# Remodeling a nanobody interface on an Activator of Hsp90 ATPase homologue 1/2-like C-terminal domain-containing protein

The target was a bacterial Activator of Hsp90 ATPase homologue 1/2-like C-terminal domain-containing protein.

Target sequence: MWKAWTTERGIRSFFSPDCRVDFKVDGRFEIFFDTSAPEGLQGSEGMRILAMERERMFSFTWNAPPDNPAIRSQRTFVNVHLFPLSGTRTRLLFRNIGYGQGDEWRRALQYFKNAWGNVVLPRLMYYLENGQYDWENPPDLLDYRLYRAER
Starting nanobody, with residues numbered sequentially along the chain: QVQLVESGGGSAQPGGSLRLSCAVSGSTDKIVKMGWFRQAPGKQRELVARIIRAGGRTNYADSVKGRFTISRDNGWNTVYLQSNSLKPEDSAVYYCNVVEVGGFPRILTDYWGQGTQVTVSS

Predicted complex (target, then binder):
């Protein structure tokens, strides 16, 4: 779990194959989702690592995608907390915090619930159980989605 | 948005052949794989054949290996299923499927055709 979030190999295995990261406080945390787009519109450009506590906590800033320009210049943050349950099990607490008010922020909240809960975190779970996510022939991750089964 | 239209379905005798086509409208740049699924009455939809853009690899259901061949045109605007040595068990509605990747964080989206009936006489 810890190495998935705090190594380039880990990030490239579940988050995106394209990234520019420097694993230290105030280090770059730039995850690219569309490298064909102009610079600044490819992903999380300008995002930073806020805190690291070895094997316990990892925190970074995050921004809206380019299709929400009203709030893209503003930042939320993510806290990843790890709680050991046993020698082989760890509880993950994922929080994305710092949302503003208004219709644009409500739309962003719904977007990020899907993005984290149904895409990124399912890929992390797949990676931890099966190894490298295949970006060229992506598997179906429906059984890993956090929000679909509750409807 | 991608839209898919299947054609080439119909009736066949056992041992006969049909060639299914799926026309893809819209941009194909984000497509990572295409394929065919089928659903017989009372059964779950199942994969028949898939072609993966990276390397052009193909996957087939065991029940159709050696009898069916998936192919596509150079522009990924059409995917084909050549269905040979047809059996009554192949009777189903056949659906074209296209998978795209896009958006943040590289979201997968499935597109489905309306389906085309294949009926093989017993």
């Amino acid at each position: 779990m810890w190495k998935a979030w705090t190594t380039e190999r880990g990030i490239r295995s579940f988050f995106s194959p394209d990234c520019r990261v420097d694993f230290k406080v105030d280090g770059r945390f730039e995850i690219f989702f569309d490298t064909s787009a102009p610079e600044g519109l490819q992903g999380s450009e300008g995002m930073r690592i806020l805190a690291m506590e070895r094997e316990r906590m990892f925190s970074f800033t995050w921004n809206a995608p380019p299709d929400n320009p009203a709030i893209r210049s503003q930042r939320t943050f993510v806290n990843v907390h790890l709680f050991p349950l046993s020698g082989t099990r760890t509880r993950l607490l994922f929080r994305n915090i710092g949302y503003g008010q208004g219709d644009e922020w409500r739309r962003a909240l719904q977007y990020f619930k899907n993005a984290w809960g149904n895409v990124v975190l399912p890929r992390l779970m797949y990676y931890l159980e099966n190894g490298q996510y295949d970006w060229e022939n992506p598997p179906d991750l429906l059984d890993y989605r956090l929000y679909r089964a509750e409807r | 948005q991608v839209q898919l239209v299947e054609s080439g379905g119909g009736s066949a005798q056992p041992g006969g052949s049909l060639r299914l086509s799926c026309a893809v409208s819209g941009s194909t740049d984000k497509i990572v794989k295409m394929g065919w699924f089928r659903q017989a009455p009372g059964k779950q939809r199942e994969l028949v054949a898939r072609i993966i853009r990276a390397g052009g690899r193909t996957n087939y259901a065991d029940s159709v290996k050696g009898r069916f061949t998936i192919s596509r045109d150079n522009g990924w605007n059409t995917v084909y299923l050549q269905s040979n040595s047809l059996k009554p068990e192949d009777s189903a509605v056949y659906y074209c499927n296209v998978v795209e990747v896009g958006g943040f964080p590289r979201i997968l989206t499935d597109y489905w055709g309306q389906g085309t009936q294949v009926t093989v006489s017993s």

The structures and binding effects described here were all computed; none was measured.

## The first half of CDR3

The first mutant carried V101Q, near the start of the nanobody's CDR3. In the starting design, the first baseline, Val101 made no lasting contact with the target. With glutamine there, computed binding went up, and the mutant became the new baseline. Gln101 lay only lightly against the target's Arg123, Tyr133, Trp135 and Pro138. Contacts this slight explain the gain only in part, but a polar side chain probably suited the polar groups nearby better than valine did.

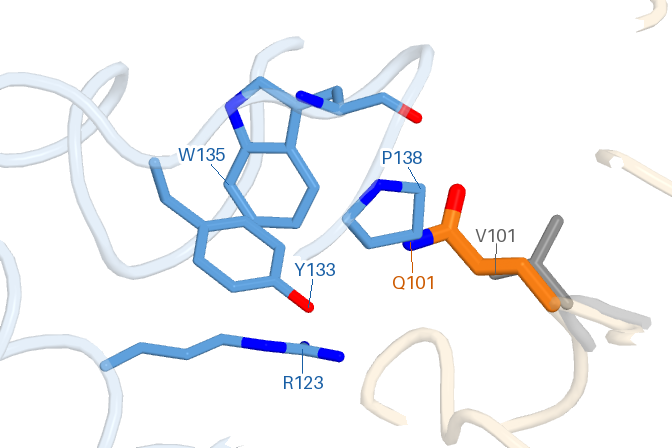
Close-up of V101Q, with the old side chain in gray, the new one in orange and the target's Arg123, Tyr133, Trp135 and Pro138 in blue. Here and below, any dashes link polar atoms that lie close in one sampled model; the discussion ignores those that don't recur across predictions.

The next mutant tested F104M, in the middle of CDR3. Phe104 of the baseline lay against the target's Phe33, Asp34, Gln42, Gly43, Pro65 and Pro66, and its backbone hydrogen-bonded to the target's Tyr111. The substitution was predicted to be very harmful, so the baseline stood. The model gave no dependable placement for Met104. Methionine is greasy but has no aromatic ring, and the loss of that flat, rigid surface beside Phe33 and the two prolines may have been the cause.

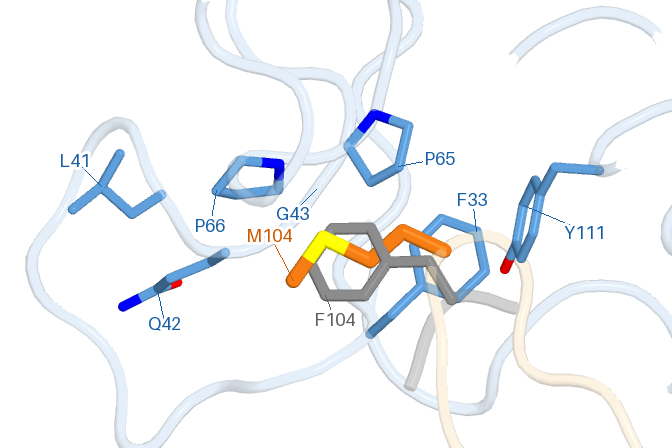
Close-up of F104M with the target's Phe33, Leu41, Gln42, Gly43, Pro65, Pro66 and Tyr111.

P105Q came next, one residue along. Pro105 touched Phe33 in a target strand and Ala115, Val119 and Val120 in a helix, while its backbone hydrogen-bonded to the target's Arg123. This mutant ranked higher in the predictions and replaced the baseline. Gln105 kept the backbone bond and reached the target's Trp62, Phe112 and Trp116, adding a side-chain hydrogen bond to Trp62. Elsewhere, the binder's Gln101 now hydrogen-bonded to Tyr133 and to the backbone of Trp135, and Phe104 gained contact with Trp62 while losing Gln42. The likely advantage was that glutamine, unlike proline, could offer a polar group to Trp62.

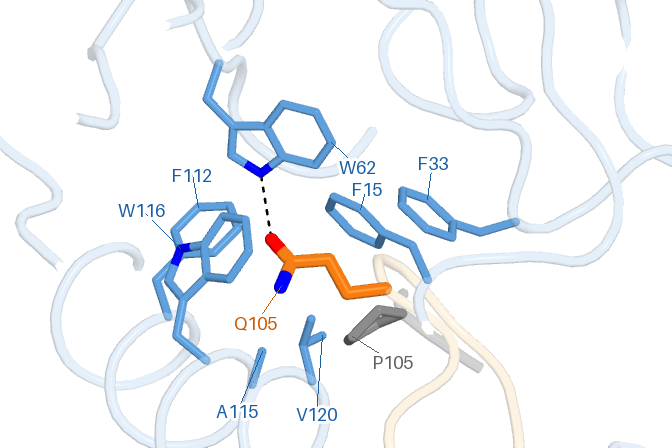
Close-up of P105Q with the target's Phe15, Phe33, Trp62, Phe112, Ala115, Trp116 and Val120.

F104Y returned to position 104, adding a single hydroxyl to the ring. In the current baseline, Phe104 sat among the target's Phe33, Gly43, Trp62, Asn63, Ala64, Pro65, Pro66, Tyr111 and Phe112, with its backbone still bonded to Tyr111. Predicted affinity was higher with tyrosine, and the substitution was carried forward. Every one of those contacts remained, and the side chain now also hydrogen-bonded to Asn63, Arg72 and the backbones of Gly43 and Ser44. The hydroxyl probably paid for itself by meeting polar groups that phenylalanine had left unanswered.

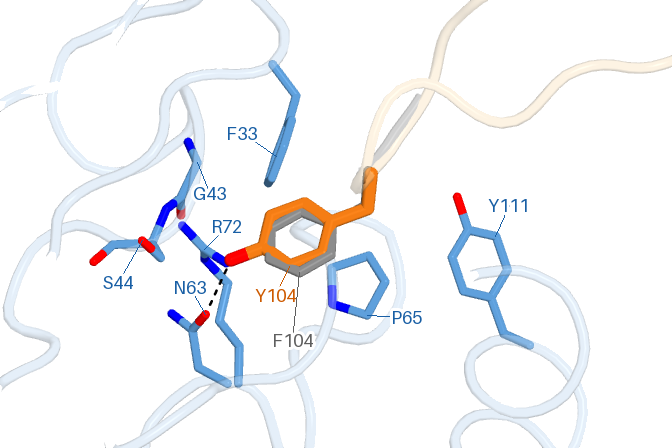
Close-up of F104Y with the target's Phe33, Gly43, Ser44, Asn63, Pro65, Arg72 and Tyr111.

Q105F then put an aromatic ring at position 105. Gln105 of the baseline touched the target's Phe15, Phe33, Trp62, Phe112, Ala115, Trp116 and Val120, hydrogen-bonded to Trp62 through its side chain, and held Arg123 through its backbone. Computed binding went down sharply, and the baseline was kept. Phe105 retained all the packing, and even added Tyr111, but could not make the bond to Trp62. Gln101 also lost its bonds to Tyr133 and the Trp135 backbone, and Tyr104 its bond to the Ser44 backbone. The surroundings were greasy enough for phenylalanine, so the missing polar group and the disturbed neighbors are the likelier reasons.

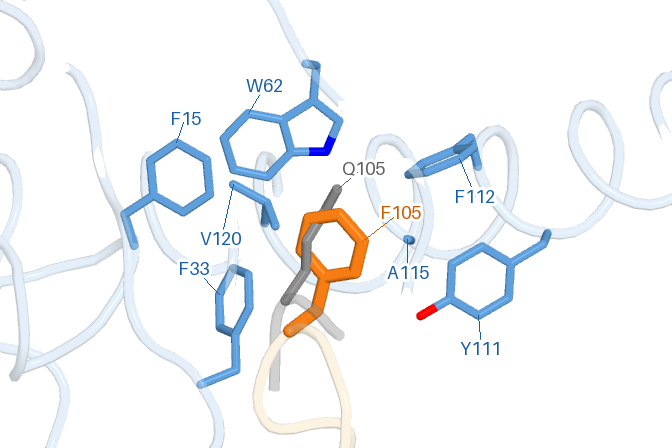
Close-up of Q105F with the target's Phe15, Phe33, Trp62, Tyr111, Phe112, Ala115 and Val120.

Y104W exchanged one aromatic side chain for a larger one. Tyr104 of the baseline combined its broad packing, from Phe33 to Phe112, with hydrogen bonds to Asn63, Arg72 and the Gly43 and Ser44 backbones. The mutant ranked far lower in the predictions, leaving the baseline unchanged. No reliable position emerged for Trp104. Tryptophan is aromatic and can hydrogen-bond, so its extra bulk is the plainest suspect.

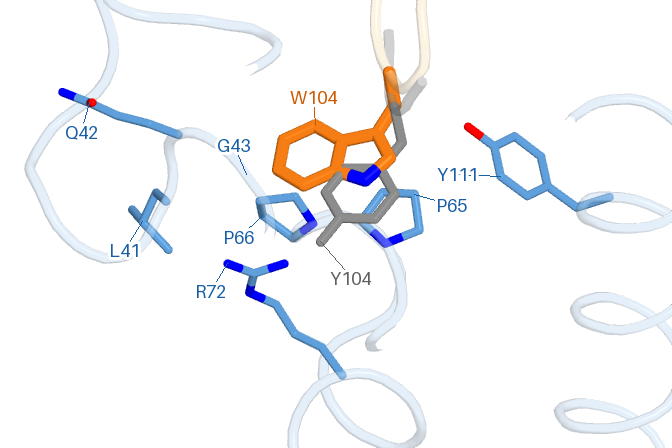
Close-up of Y104W with the target's Leu41, Gln42, Gly43, Pro65, Pro66, Arg72 and Tyr111.

Y104V went the other way, replacing the same tyrosine, with the same contacts, by a small branched side chain. It too was predicted to be very harmful, and the baseline held. Val104 could not be placed with any certainty. Valine has neither a ring to cover the surface around Phe33 and Pro65 nor a polar group for Asn63 and Arg72, and both shortfalls may have counted.

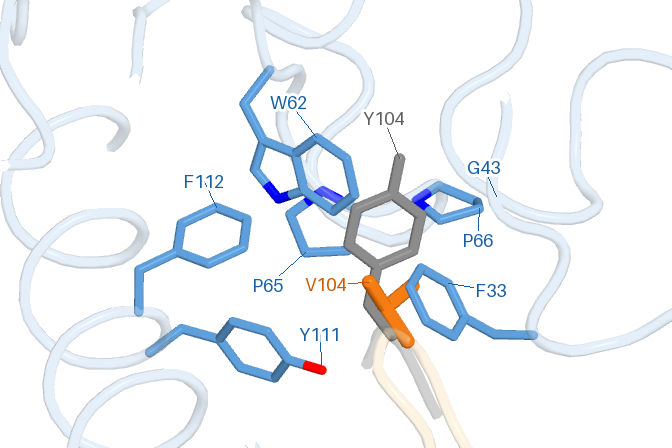
Close-up of Y104V with the target's Phe33, Gly43, Trp62, Pro65, Pro66, Tyr111 and Phe112.

R106H changed the next contact residue along the loop. Arg106 of the baseline hydrogen-bonded to the target's Ser16 and the backbone of Phe32, formed a salt bridge with Asp18, and packed against Ser16, Pro17, Phe33 and Trp135; its backbone bonded to Arg123. Computed binding went up with histidine, which joined the baseline. His106 kept the bonds to Ser16 and Arg123 and the packing on Ser16, Phe33 and Trp135, but lost the salt bridge, the Phe32 bond and the contact with Pro17. The contact list, shorter than before, does not explain the gain. One possibility is that the smaller, less flexible side chain cost less to hold in place.

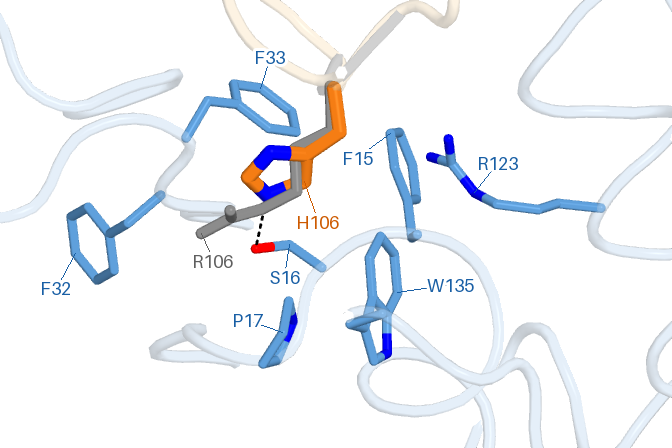
Close-up of R106H with the target's Phe15, Ser16, Pro17, Phe32, Phe33, Arg123 and Trp135.

## CDR2 and the end of CDR3

The next mutant combined three substitutions: R50Q and G56D in CDR2, and D110N near the end of CDR3. None of the three original residues made a lasting contact with the target. Together they were predicted to be helpful, and all three entered the baseline. Gln50 hydrogen-bonded to the target's Asn137, Asn110 lay lightly against Asp140, and Asp56 still touched nothing. Arg57, itself unchanged, now formed a salt bridge with the target's Glu136. Removing a negative charge near Asp140 may also have eased repulsion, but the three changes were not separated, so none can claim the gain.

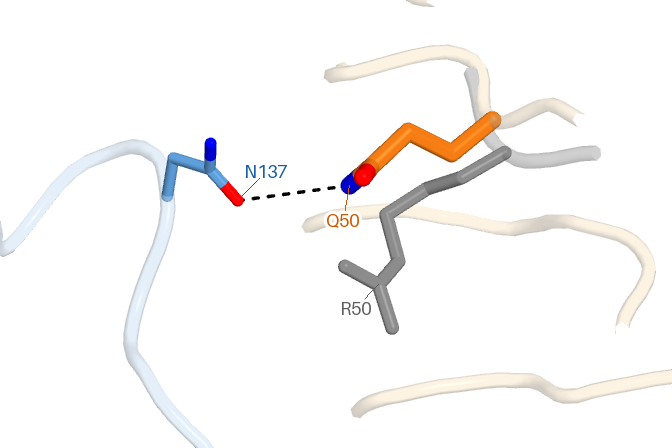
Close-up of R50Q with the target's Asn137.

I52P altered a CDR2 residue that packed against the target's Asn137. Predicted affinity was lower, and the baseline remained in place. Pro52 still packed on Asn137, yet two neighbors lost their hold: Lys33 in CDR1 gave up its hydrogen bond to Asn137, and Arg57 its salt bridge with Glu136. Proline restricts the backbone, so it may have shifted the loop enough to disturb them.

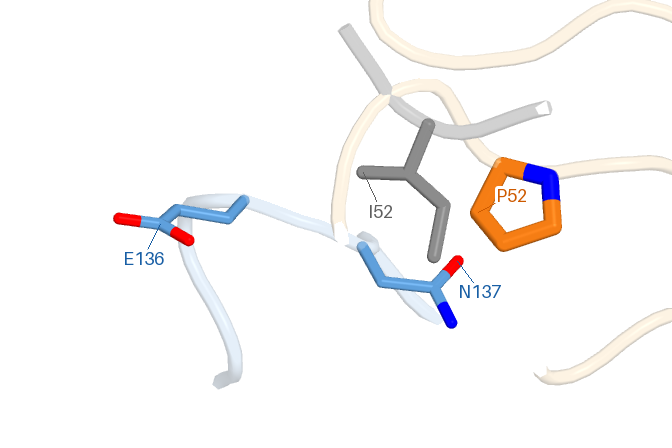
Close-up of I52P with the target's Glu136 and Asn137.

L108F moved to the later part of CDR3, where Leu108 packed against the target's Pro138 and Leu141. The mutant ranked far lower in the predictions and was not adopted. Phe108 touched Tyr133, Trp135 and Pro138 but left Leu141, and Gln101 lost its hydrogen bond to the Trp135 backbone. The larger ring probably fitted poorly in leucine's place and crowded its surroundings.

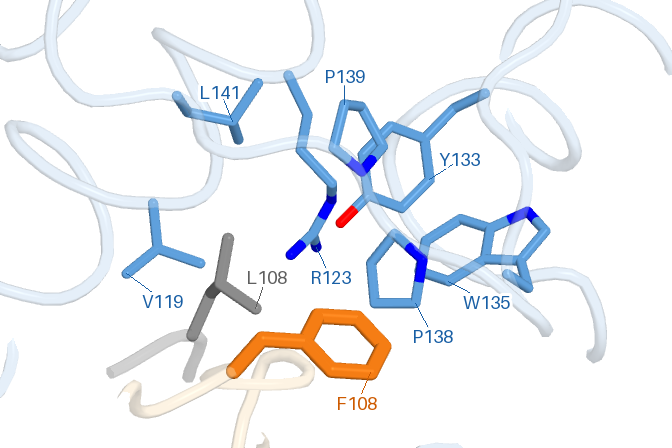
Close-up of L108F with the target's Val119, Arg123, Tyr133, Trp135, Pro138, Pro139 and Leu141.

## The loop around positions 103 and 107

Another triple mutant joined R57A in CDR2 to G103L and I107R in CDR3. In the baseline, Arg57 held its salt bridge with Glu136, Gly103 made slight contact with the target's Phe33 and Tyr111, and Ile107 packed on Tyr111, Ala115 and Val119. Computed binding went down by a large margin, and the baseline was retained. None of the three new residues could be placed dependably. A lost salt bridge, a bulkier residue at 103 and a charge on a greasy surface could each have hurt, and this mutant alone could not tell them apart.

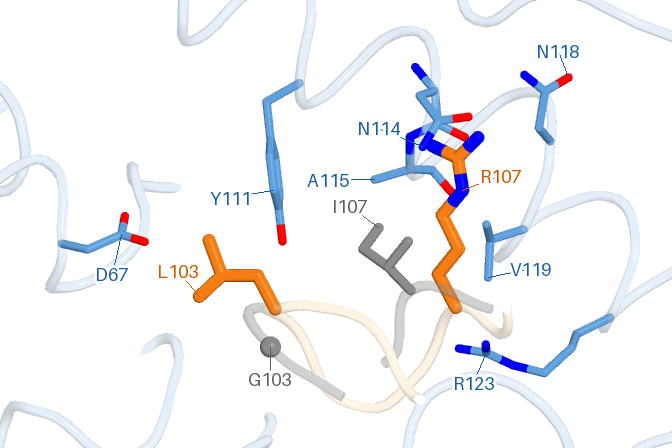
Close-up of I107R and G103L, laid onto the earlier design's pose, with the target's Asp67, Tyr111, Asn114, Ala115, Asn118, Val119 and Arg123.

I107L took position 107 alone, replacing the isoleucine that sat on Tyr111, Ala115 and Val119 of the target's helix. The substitution was predicted to be harmless: the mutant ranked about level with the baseline, which was left as it was. Leu107 packed on the same three residues, as might be expected of a side chain equally greasy and similar in size.

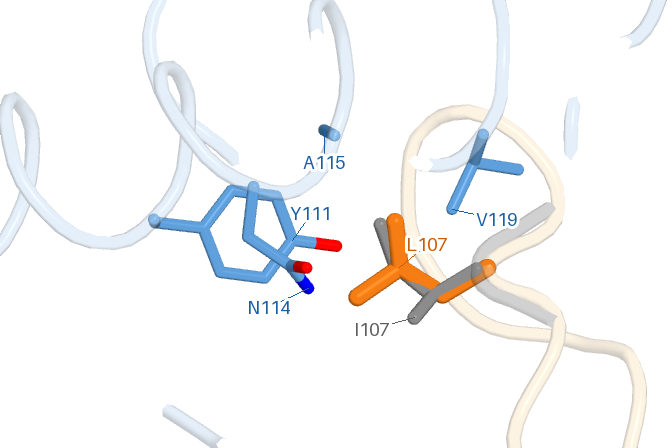
Close-up of I107L with the target's Tyr111, Asn114, Ala115 and Val119.

G103L was likewise tested by itself, at the glycine that only grazed the target's Phe33 and Tyr111. Predicted affinity was far lower, and the baseline did not change. The model again found no trustworthy position for Leu103. This substitution alone was therefore enough to spoil the prediction, though the shares of R57A and I107R in the triple mutant stayed unknown. Glycine has no side chain, and there was probably little room for one.

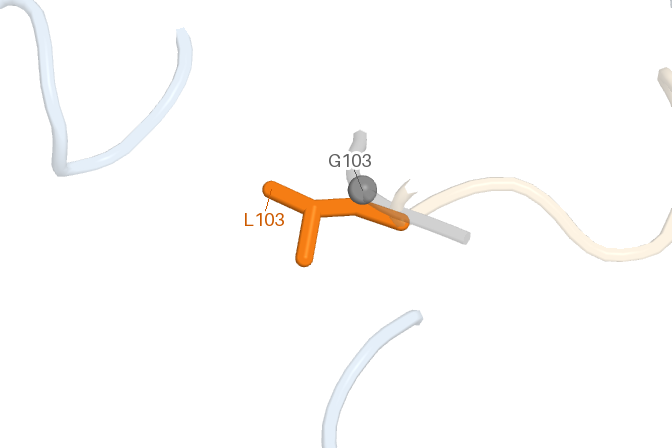
Close-up of G103L, laid onto the earlier design's pose, where no target residue is close enough to be drawn.

L108M revisited the leucine that packed on Pro138 and Leu141, this time with a slimmer, unbranched side chain. It was predicted to be harmful, though less severely than phenylalanine there, and the baseline stood. Met108 touched the same two residues, so the contacts do not explain the drop. Methionine's greater flexibility may have made it costlier to hold in place.

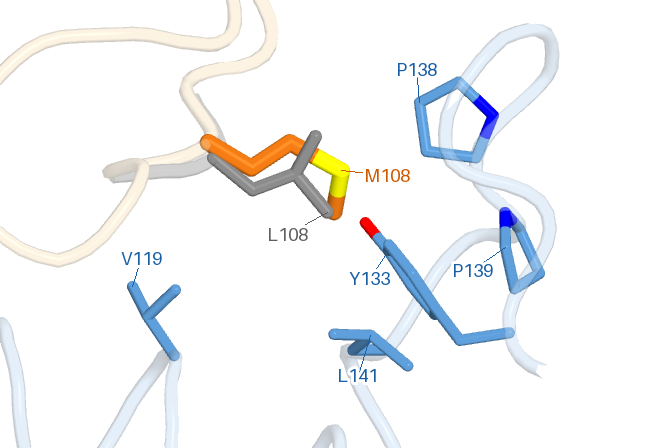
Close-up of L108M with the target's Val119, Tyr133, Pro138, Pro139 and Leu141.

G103Y placed a large aromatic residue where Gly103 made its slight contacts. The mutant ranked far lower in the predictions, and the baseline was kept. Tyr103 packed on the target's Asp34, while three neighbors lost contacts: Gln101 its bond to Tyr133, Tyr104 its bond to Arg72, and Gln105 its packing on Phe15. As with leucine, added bulk seems the likeliest fault.

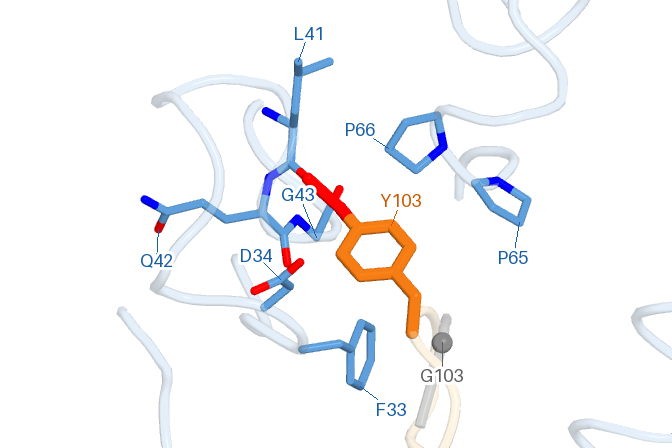
Close-up of G103Y with the target's Phe33, Asp34, Leu41, Gln42, Gly43, Pro65 and Pro66.

Y104N kept a polar side chain at position 104 but removed the ring, putting at stake both tyrosine's wide packing and its hydrogen bonds to Asn63, Arg72, Gly43 and Ser44. Computed binding went down steeply, and the baseline was unchanged. Asn104 had no dependable placement. Polarity without an aromatic surface was apparently not enough here.

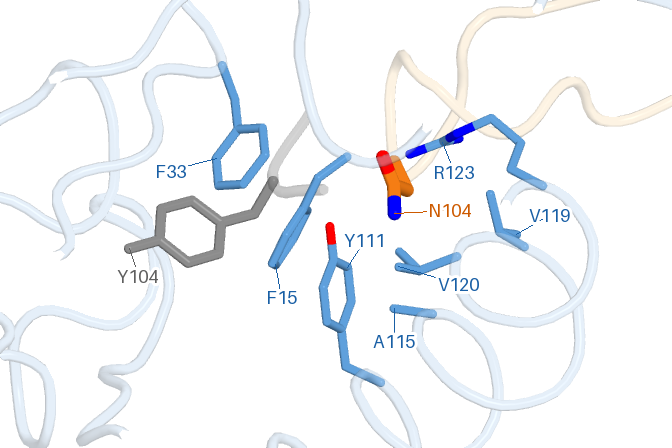
Close-up of Y104N, laid onto the earlier design's pose, with the target's Phe15, Phe33, Tyr111, Ala115, Val119, Val120 and Arg123.

## The complete interface

The best design overall was the baseline carrying R50Q, G56D, V101Q, F104Y, P105Q, R106H and D110N. It ranked far higher than the starting nanobody, and its interface was modelled with confidence.

Final design: QVQLVESGGGSAQPGGSLRLSCAVSGSTDKIVKMGWFRQAPGKQRELVAQIIRAGDRTNYADSVKGRFTISRDNGWNTVYLQSNSLKPEDSAVYYCNVVEQGGYQHILTNYWGQGTQVTVSS

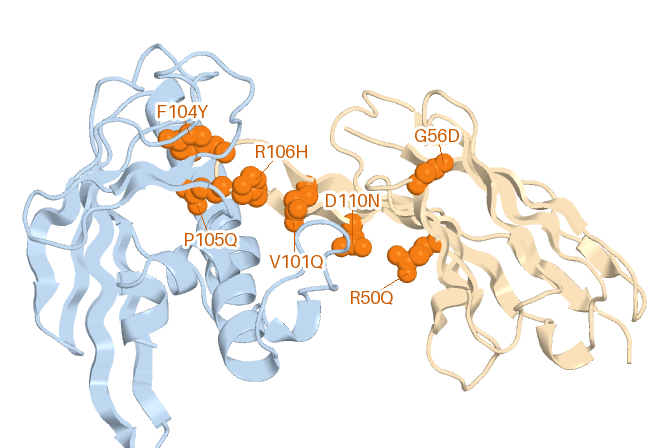
The whole final complex, with the target in pale blue, the binder in pale orange and the side chains that differ from the start as orange spheres.

## What this target wants from a binder

The predictions favor a CDR3 that carries most of the interface. Position 104 needs an aromatic ring of moderate size with a polar tip: tyrosine surpassed phenylalanine, while tryptophan, methionine, valine and asparagine all fell far behind. Position 105, among the target's Phe33, Trp62 and Trp116, favors glutamine over both proline and phenylalanine, which suggests that packing there should come with a polar group.

Around these two, position 103 should stay glycine, since both leucine and tyrosine were strongly disfavored. Position 107 wants a greasy side chain, with isoleucine and leucine about equal; a charge there remains doubtful, having been tried only in combination. Position 108 favors leucine over methionine, and over phenylalanine by more. Glutamine at 101 and histidine at 106 were each preferred to the residue they replaced, the latter for reasons the contacts leave open.

CDR1 and CDR2 supply the edge, where Lys33, Gln50 and Arg57 meet the target's Asn137, Pro138 and Glu136. Polar and positively charged side chains look suitable there, but the benefit of Gln50 came bundled with two other changes, and Arg57 was never tested alone. Proline at 52 is best avoided. Overall, the predictions favor matching the target's greasy center with side chains that also satisfy its polar groups, and advise against adding bulk where the loop sits tight.